An isoleucine lies on the β-sheet of the ubiquitin-like domain of CIP73 from Lotus japonicus, in a greasy patch bordered by basic side chains. This domain is the target of a 91-residue minibinder. Every structure and every effect on binding described here comes from computation, not measurement.

Target: IEIKIKMLDSQTFTLRVDKQMPVPALKAQIESLTGVMSERQRLICQGKVLKDDQLLSAYHVEDGHTLHLVARHPDL

Starting binder: SLRRRLRRLKRKLYRAAQRFRREVEKAEEKGEEGLSEEAREAVEEIIEVLKELAELLGNSFLLELAEIFEKNREEMGEELYEVVMDIILNI

A model of the two together, with the target as the first chain:
């Protein structure tokens, strides 16, 4: 399936993912594309924060859905 | 003064998020199910402030998130507090 990741600065990008993949695998793909460390990623789907011990299917992620990413950055 | 308004809204958001967390913890201590009326009020304030911030900053991410929370407000748990705190630190 194909999903969109929207970041707090409103940048959006598209990922091709497997609904059965673990959340950490998704975060690793996002880290590869954005440089945002996996442990700093908070991903939100329909009001729920994706937990690292779950699969994407637990959150009913479907083709074309947008996930929202809040990246925790140290206040510099 | 944009900076003053931003600071005031961030403080309001912070206080509402802390209130939400406290009310959820109280309900759990009593073994109560669902959100208390106080927790619901805190959720509504969080949503309102996020919409105000979205307008002030011209930020579609914040508006979309506020709309998502509004649609799912009866299902909000402690993760709402965590998301809001991360937002405050990023804006």
């Amino acid at each position: 399936i194909e999903i969109k990741i929207k970041m707090l600065d409103s940048q959006t990008f598209t990922l091709r993912v497997d609904k059965q993949m673990p959340v950490p695998a998704l975060k690793a793909q996002i880290e590869s594309l954005t440089g945002v460390m996996s442990e700093r990623q908070r991903l939100i789907c329909q009001g729920k924060v994706l937990k690292d011990d779950q699969l994407l299917s637990a959150y009913h992620v479907e083709d074309g859905h947008t996930l929202h990413l809040v990246a925790r950055h140290p206040d510099l | 003064s944009l900076r003053r308004r931003l600071r005031r809204l961030k403080r309001k958001l912070y206080r509402a998020a802390q209130r939400f967390r406290r009310e959820v913890e109280k309900a759990e201590e009593k073994g109560e199910e669902g959100l208390s009326e106080e927790a619901r009020e805190a959720v509504e304030e969080i949503i309102e402030v996020l919409k105000e911030l979205a307008e002030l900053l011209g930020n579609s991410f914040l508006l979309e998130l506020a709309e998502i929370f509004e649609k799912n407000r009866e299902e909000m748990g402690e993760e709402l507090y965590e998301v809001v705190m991360d937002i405050i630190l990023n804006i």

The binder lays helices 3 and 4 across the patch around target Ile44. Each candidate is compared with the parent, the best design so far. Edits always refer to the binder, and residues it contacts belong to the target.

## Candidate 1

What follows from p.Glu64Gln, p.Leu65Phe, p.Asp86Asn and p.Ile87Arg? Glu64 pairs with target Lys6 and His68, Leu65 rests on Ile44 and His68, Asp86 salt-bridges Arg42, and Ile87 grazes Val70.

Result: The candidate is predicted to bind far more weakly, with no reliable pose. Removing acids and adding arginine probably suits this basic surface poorly.

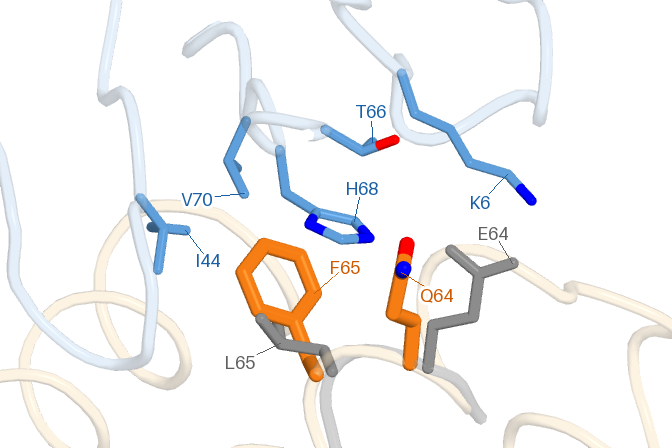
Binder p.Glu64Gln and p.Leu65Phe are overlaid on the parent's pose near target Lys6, Ile44 and His68, with old side chains gray, new ones orange and target residues blue. Here and below, any dashes link polar atoms that lie close in one sampled model; some don't hold up in repeat predictions, and the text doesn't count them.

## Candidate 2

How do p.Glu33Lys, p.Glu75Asn, p.Gly77Glu and p.Glu82Asp fare? Glu75's backbone hydrogen-bonds to target Lys48, Glu82 salt-bridges Arg42, and the others make no lasting contact.

Result: They come out ahead in the prediction and are carried forward. Glu77 forms a salt bridge with Lys48, which Asn75 only brushes, while Asp82 leans on Arg42 without bridging. The new charge pair may help, though no edit is isolated.

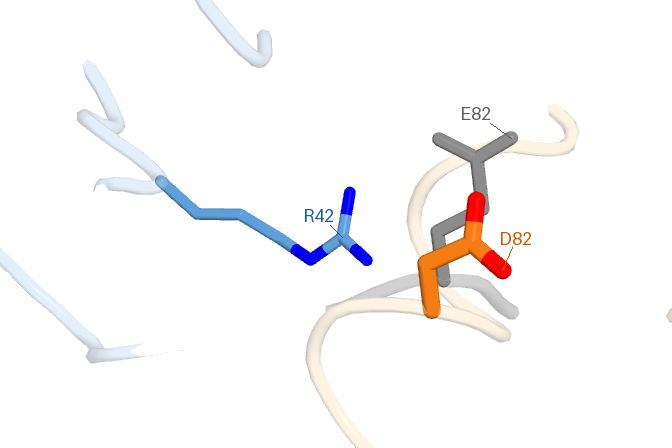
Binder p.Glu82Asp is shown beside target Arg42.

## Candidate 3

What about p.Asn59Asp, p.Glu64Tyr, p.Glu79Val and p.Leu89Ala? Asn59 hydrogen-bonds to the backbone of target Leu8, Glu64 pairs with Lys6, Glu79 touches Val49, and Leu89 touches His73.

Result: By the model, binding is much less likely, and the placement is uncertain. Tyrosine cannot replace Glu64's charge, and aspartate lacks Asn59's hydrogen-bond donor; either could matter.

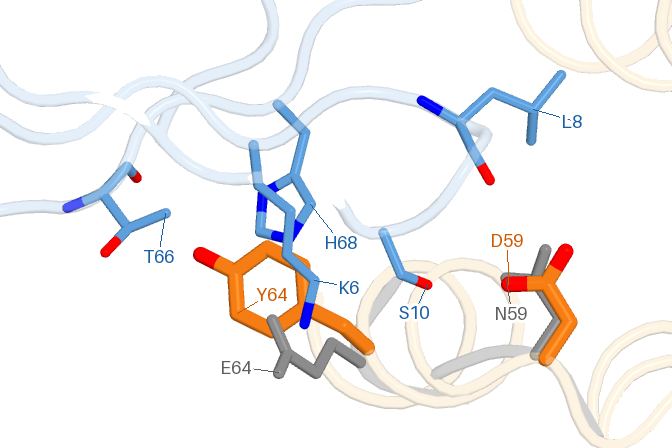
Binder p.Glu64Tyr and p.Asn59Asp are overlaid on the parent's pose near target Lys6, Leu8 and His68.

## Candidate 4

Does the site suit p.Asn59Phe, p.Ser60Asp, p.Val83Asp and p.Asp86Glu? Asn59 and Ser60 hydrogen-bond around target Lys6, Leu8 and Ser10, Val83 covers Ile44, and Asp86 bridges to Arg42.

Result: The candidate falls far behind in the prediction, without a trustworthy pose. Placing a charge against the oily Ile44 is one plausible cost.

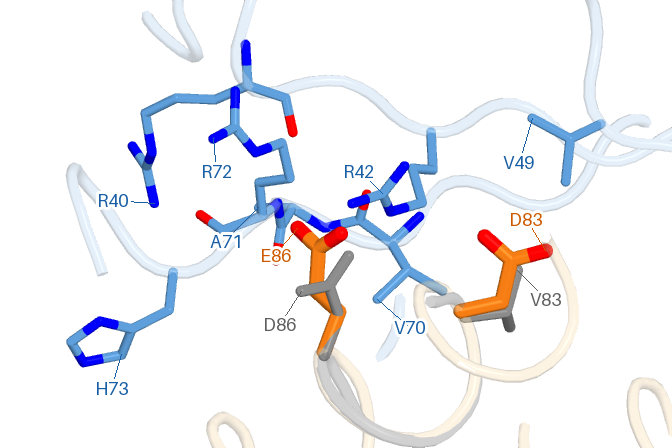
Binder p.Asp86Glu and p.Val83Asp are overlaid on the parent's pose near target Arg42, Val70 and Arg72.

## Candidate 5

What do p.Ile68Val, p.Phe69Tyr, p.Val84Ile and p.Asn90Gln do? Ile68 touches target Gln46, Phe69 touches Gly47, and Val84 has no steady partner. Asn90 meets Leu8 and hydrogen-bonds to Ala71's backbone.

Result: This candidate is predicted to bind more tightly and becomes the parent. The new side chains keep those contacts. Elsewhere, binder Glu64 settles against His68 and Asn72 against Gln46, while Leu62 leaves Leu8, suggesting a subtly improved fit.

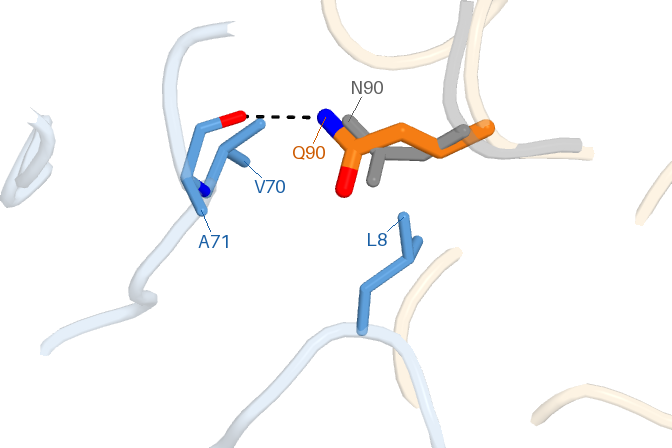
Binder p.Asn90Gln is shown with target Leu8, Val70 and Ala71.

## Candidate 6

Where do p.Val68Leu, p.Asn72Leu, p.Val83Ile and p.Gln90Lys lead? Val68 touches target Gln46 and Val83 touches Ile44, while Asn72 and Gln90 hydrogen-bond to the backbones of Gln46 and Ala71, respectively.

Result: Predicted binding is far weaker. Leu68 and Ile83 reach more of the target, but both backbone bonds vanish, as does binder Glu77's bridge to Lys48. Extra packing apparently cannot repay the polar losses.

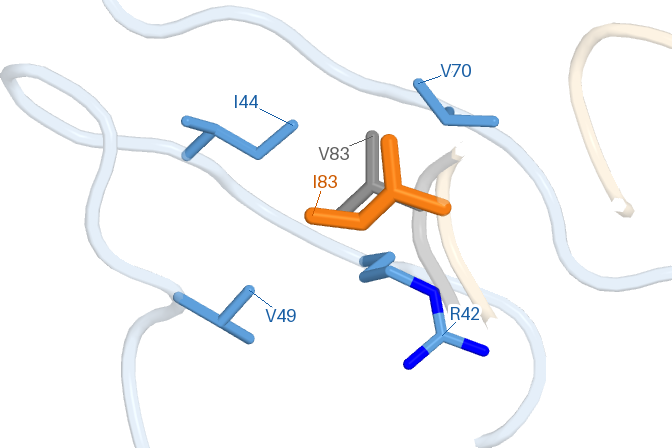
Binder p.Val83Ile is shown among target Arg42, Ile44, Val49 and Val70.

## Candidate 7

What happens with p.Glu79Asp and p.Leu80Thr? Glu79 lies against target Val49, and Leu80 makes no regular contact.

Result: The pair comes out ahead in the prediction and is kept. Asp79 still meets Val49, and Thr80 grazes Gly47. Binder Asn75 now hydrogen-bonds to Gln46's backbone and nestles against Gly47 and Lys48, while Leu65 and Met76 loosen their contacts. Smaller side chains may let the binder's loop reseat.

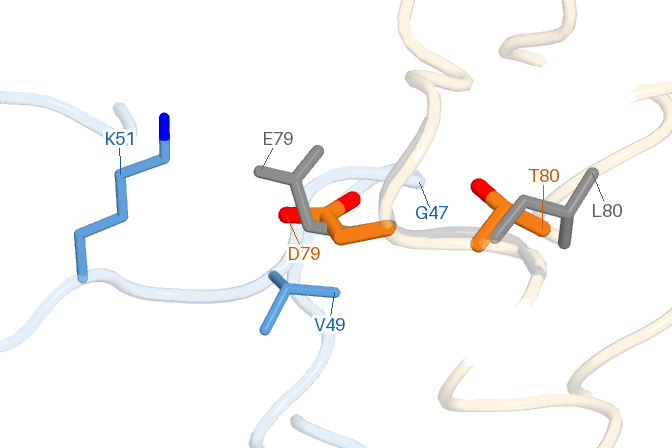
Binder p.Glu79Asp and p.Leu80Thr are shown near target Gly47, Val49 and Lys51.

## Candidate 8

How does the interface respond to p.Glu77Pro and p.Asp86Ile? Glu77 now only skims target Lys48 and Lys51; Asp86 bridges to Arg42 and touches Arg72.

Result: The model makes binding much less likely. Ile86 rests on Val70 and Arg72 but cannot form the salt bridge. Binder Asn75 also loses its hold, perhaps because proline reshapes the loop.

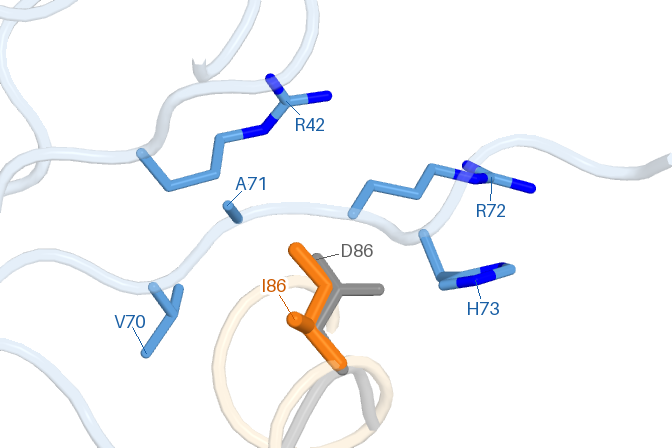
Binder p.Asp86Ile is shown with target Arg42, Val70 and Arg72.

## Candidate 9

What comes of p.Phe61Ile, p.Glu64Lys, p.Glu77Ala and p.Leu89Met? Phe61 lies between target Lys6 to Leu8 and His68 to Val70. Glu64 pairs with Lys6, Glu77 skims Lys48, and Leu89 meets His73.

Result: Far weaker binding is predicted, with no dependable pose. Isoleucine probably cannot fill the ring's space, and the new lysine could repel target Lys6.

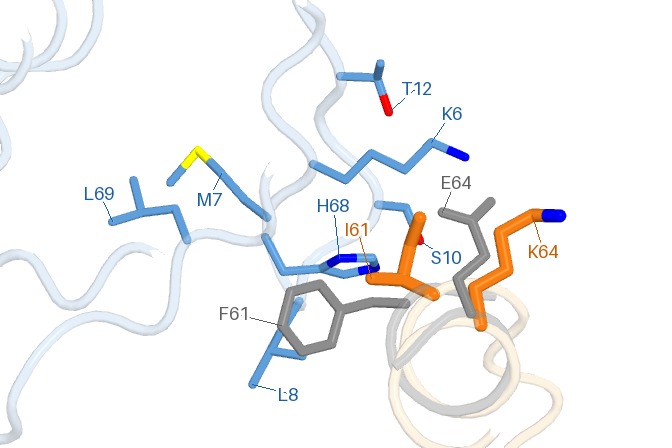
Binder p.Phe61Ile and p.Glu64Lys are shown near target Lys6, Leu8 and His68.

## Candidate 10

What is the effect of p.Asn75Gly and p.Val83Asp? Asn75 holds the target's Gln46 to Lys48 turn, and Val83 covers Ile44.

Result: The candidate lands far behind in the prediction. Gly75 hardly reaches the turn. Asp83 bridges to Arg42, but binder Asp86 loses its own bridge there. The salt bridge seems merely to move, leaving a charge against Ile44.

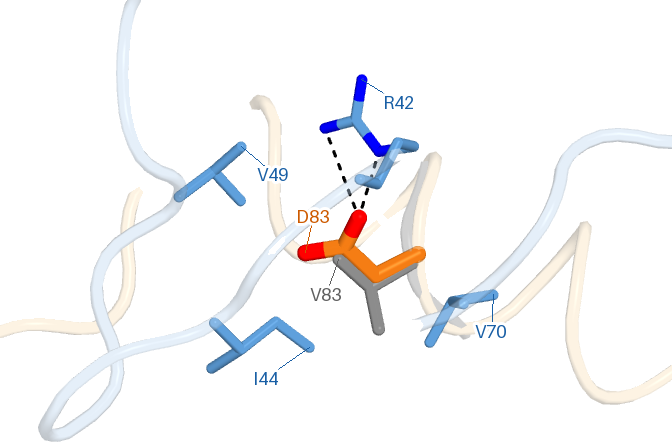
Binder p.Val83Asp is shown beside target Arg42 and Ile44.

## Candidate 11

Do p.Arg40Leu and p.Tyr81Phe matter? Binder Arg40, in helix 2, and Tyr81, in helix 4, have no steady target contact.

Result: Predicted binding is about unchanged, and the parent stays. Neither replacement engages the target, which likely explains the tie.

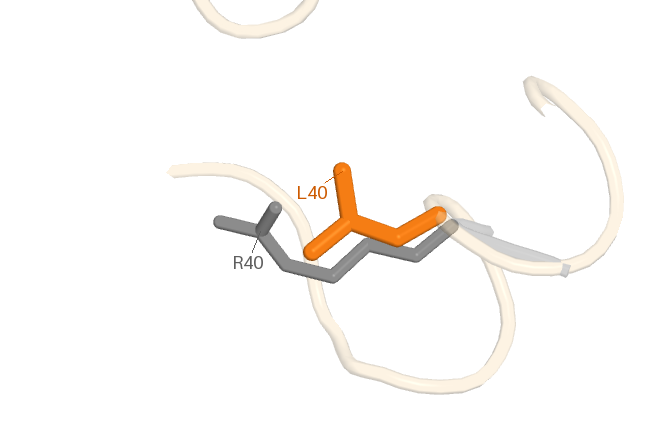
Binder p.Arg40Leu is shown with no target residue close enough to draw.

## Candidate 12

How do p.Val68His, p.Asn75Glu, p.Val83Tyr and p.Asp86His compare? Val68 and Asn75 meet the turn at target Gln46, Val83 covers Ile44, and Asp86 bridges to Arg42.

Result: They are much less likely to bind, by the model. Glu75 bridges to Lys48, Tyr83 spreads to Arg42 and Val70, and His86 hydrogen-bonds to His73's backbone. However, bonds to Gln46 and Ser10 disappear, along with position 86's salt bridge. The added bulk may shift the binder.

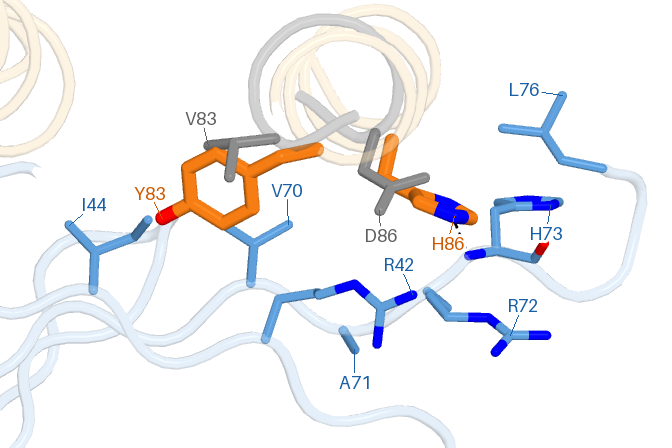
Binder p.Asp86His and p.Val83Tyr are shown near target Arg42, Ile44 and His73.

## Candidate 13

What about p.Leu65Val with p.Val83Ile? Leu65 now only brushes target Ile44 and His68, while Val83 rests on Ile44.

Result: The pair is predicted to bind more weakly. Val65 meets His68, and Ile83 adds Arg42, Val49 and Val70, but binder Ser60's backbone bond to Ser10 goes. Even modest extra bulk at 83 may disturb the seating, although position 65 could be responsible.

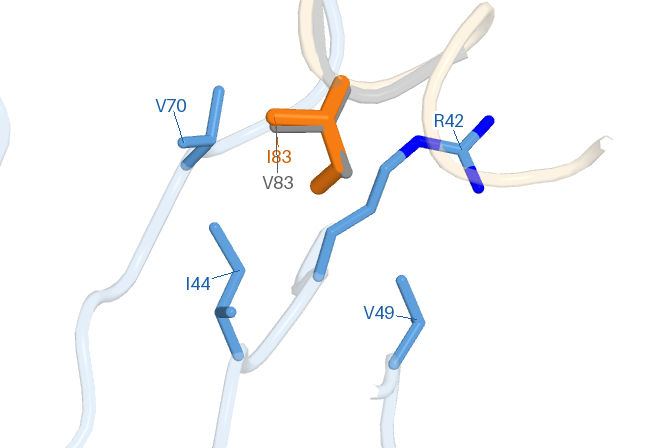
Binder p.Val83Ile is shown against target Arg42, Ile44, Val49 and Val70.

## Candidate 14

What follows from p.Glu64Asp, p.Asp79Asn, p.Asp82Asn and p.Ile87Gln? Glu64 pairs with target Lys6 and His68; the others touch Val49, Arg42 and Val70, respectively.

Result: This set trails far behind in the prediction and finds no convincing pose. Asp64 may be too short for its partners, while the other edits remove negative charge and nonpolar surface.

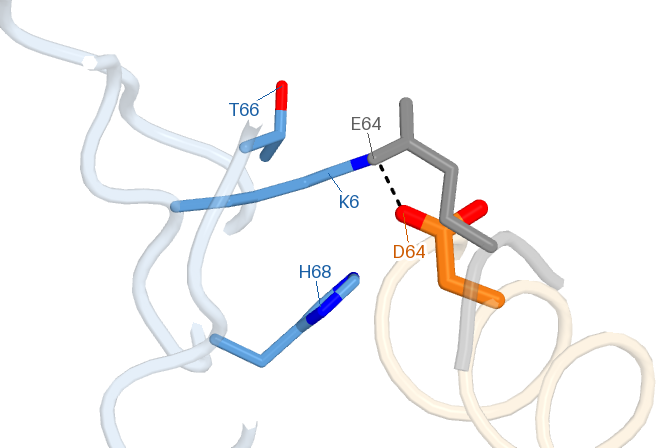
Binder p.Glu64Asp is shown near target Lys6, Thr66 and His68.

## Candidate 15

How do p.Phe61Leu, p.Glu64Val, p.Asn72Ser and p.Asp82Glu fare? Phe61 lies between target Leu8 and His68, Glu64 bridges to Lys6, Asn72 touches Gln46, and Asp82 touches Arg42.

Result: Binding is far less likely by the model, and the pose is unresolved. Losing the ring and its neighbouring acid is the likeliest cause, since earlier parents tolerate Glu82.

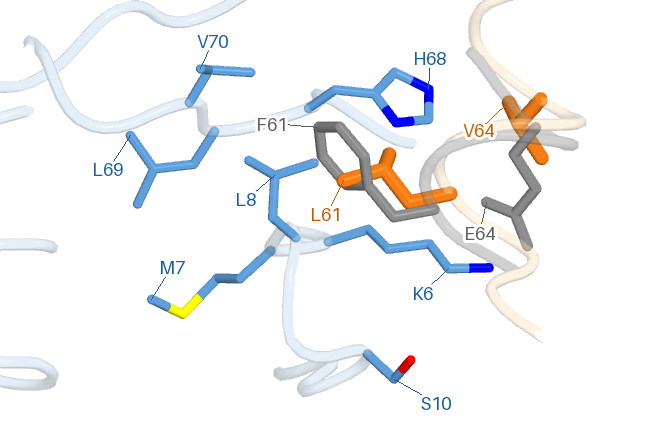
Binder p.Phe61Leu and p.Glu64Val are shown near target Lys6, Leu8 and His68.

## Candidate 16

What do p.Ser60Arg, p.Glu77Phe, p.Ile87Leu and p.Ile91Leu bring? Ser60 hydrogen-bonds to target Lys6 and Ser10, Glu77 skims Lys48, Ile87 meets Val70, and Ile91 meets Leu8.

Result: The candidate is predicted to bind much more weakly. Arg60 merely grazes Ser10, Phe77 has no steady partner, Leu87 keeps Val70, and Leu91 scarcely reaches Leu8. Arginine probably fits poorly where serine makes short hydrogen bonds.

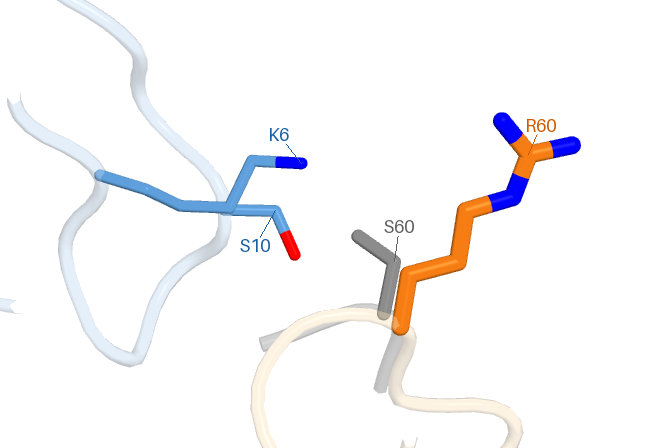
Binder p.Ser60Arg is shown beside target Lys6 and Ser10.

## What the target wants

The best design is candidate 7, which also carries the edits of candidates 2 and 5. It comes out far ahead of the start in the prediction, with a confidently modelled interface.

Final binder: SLRRRLRRLKRKLYRAAQRFRREVEKAEEKGEKGLSEEAREAVEEIIEVLKELAELLGNSFLLELAEVYEKNRENMEEDTYDVIMDIILQI

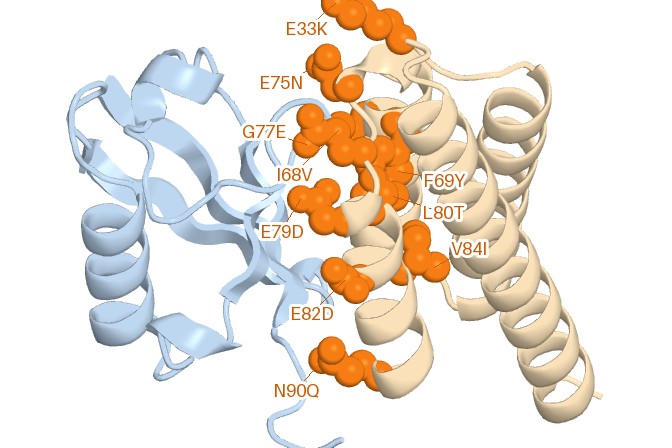
The final complex shows the target in pale blue, the binder in pale orange, and side chains changed from the start as orange spheres.

Because edits come in groups, preferences at single positions are inferences. On helix 3, the predictions favor a small hydrogen-bonding Ser60 beside target Ser10, an aromatic Phe61 between Leu8 and His68, and Glu64 reaching Lys6 and His68. On helix 4, they favor a compact, nonpolar Val83 over target Ile44, Asp86 paired with Arg42, and nonpolar Ile87 against Val70. Around the rim, they favor amides at binder positions 59, 75 and 90, bonding to the target backbone at Leu8, Gln46 and Ala71.

The predictions argue against replacing Glu64 or Asp86, putting charge or bulk at 83, placing positive side chains near target Lys6, and trading backbone hydrogen bonds for extra packing.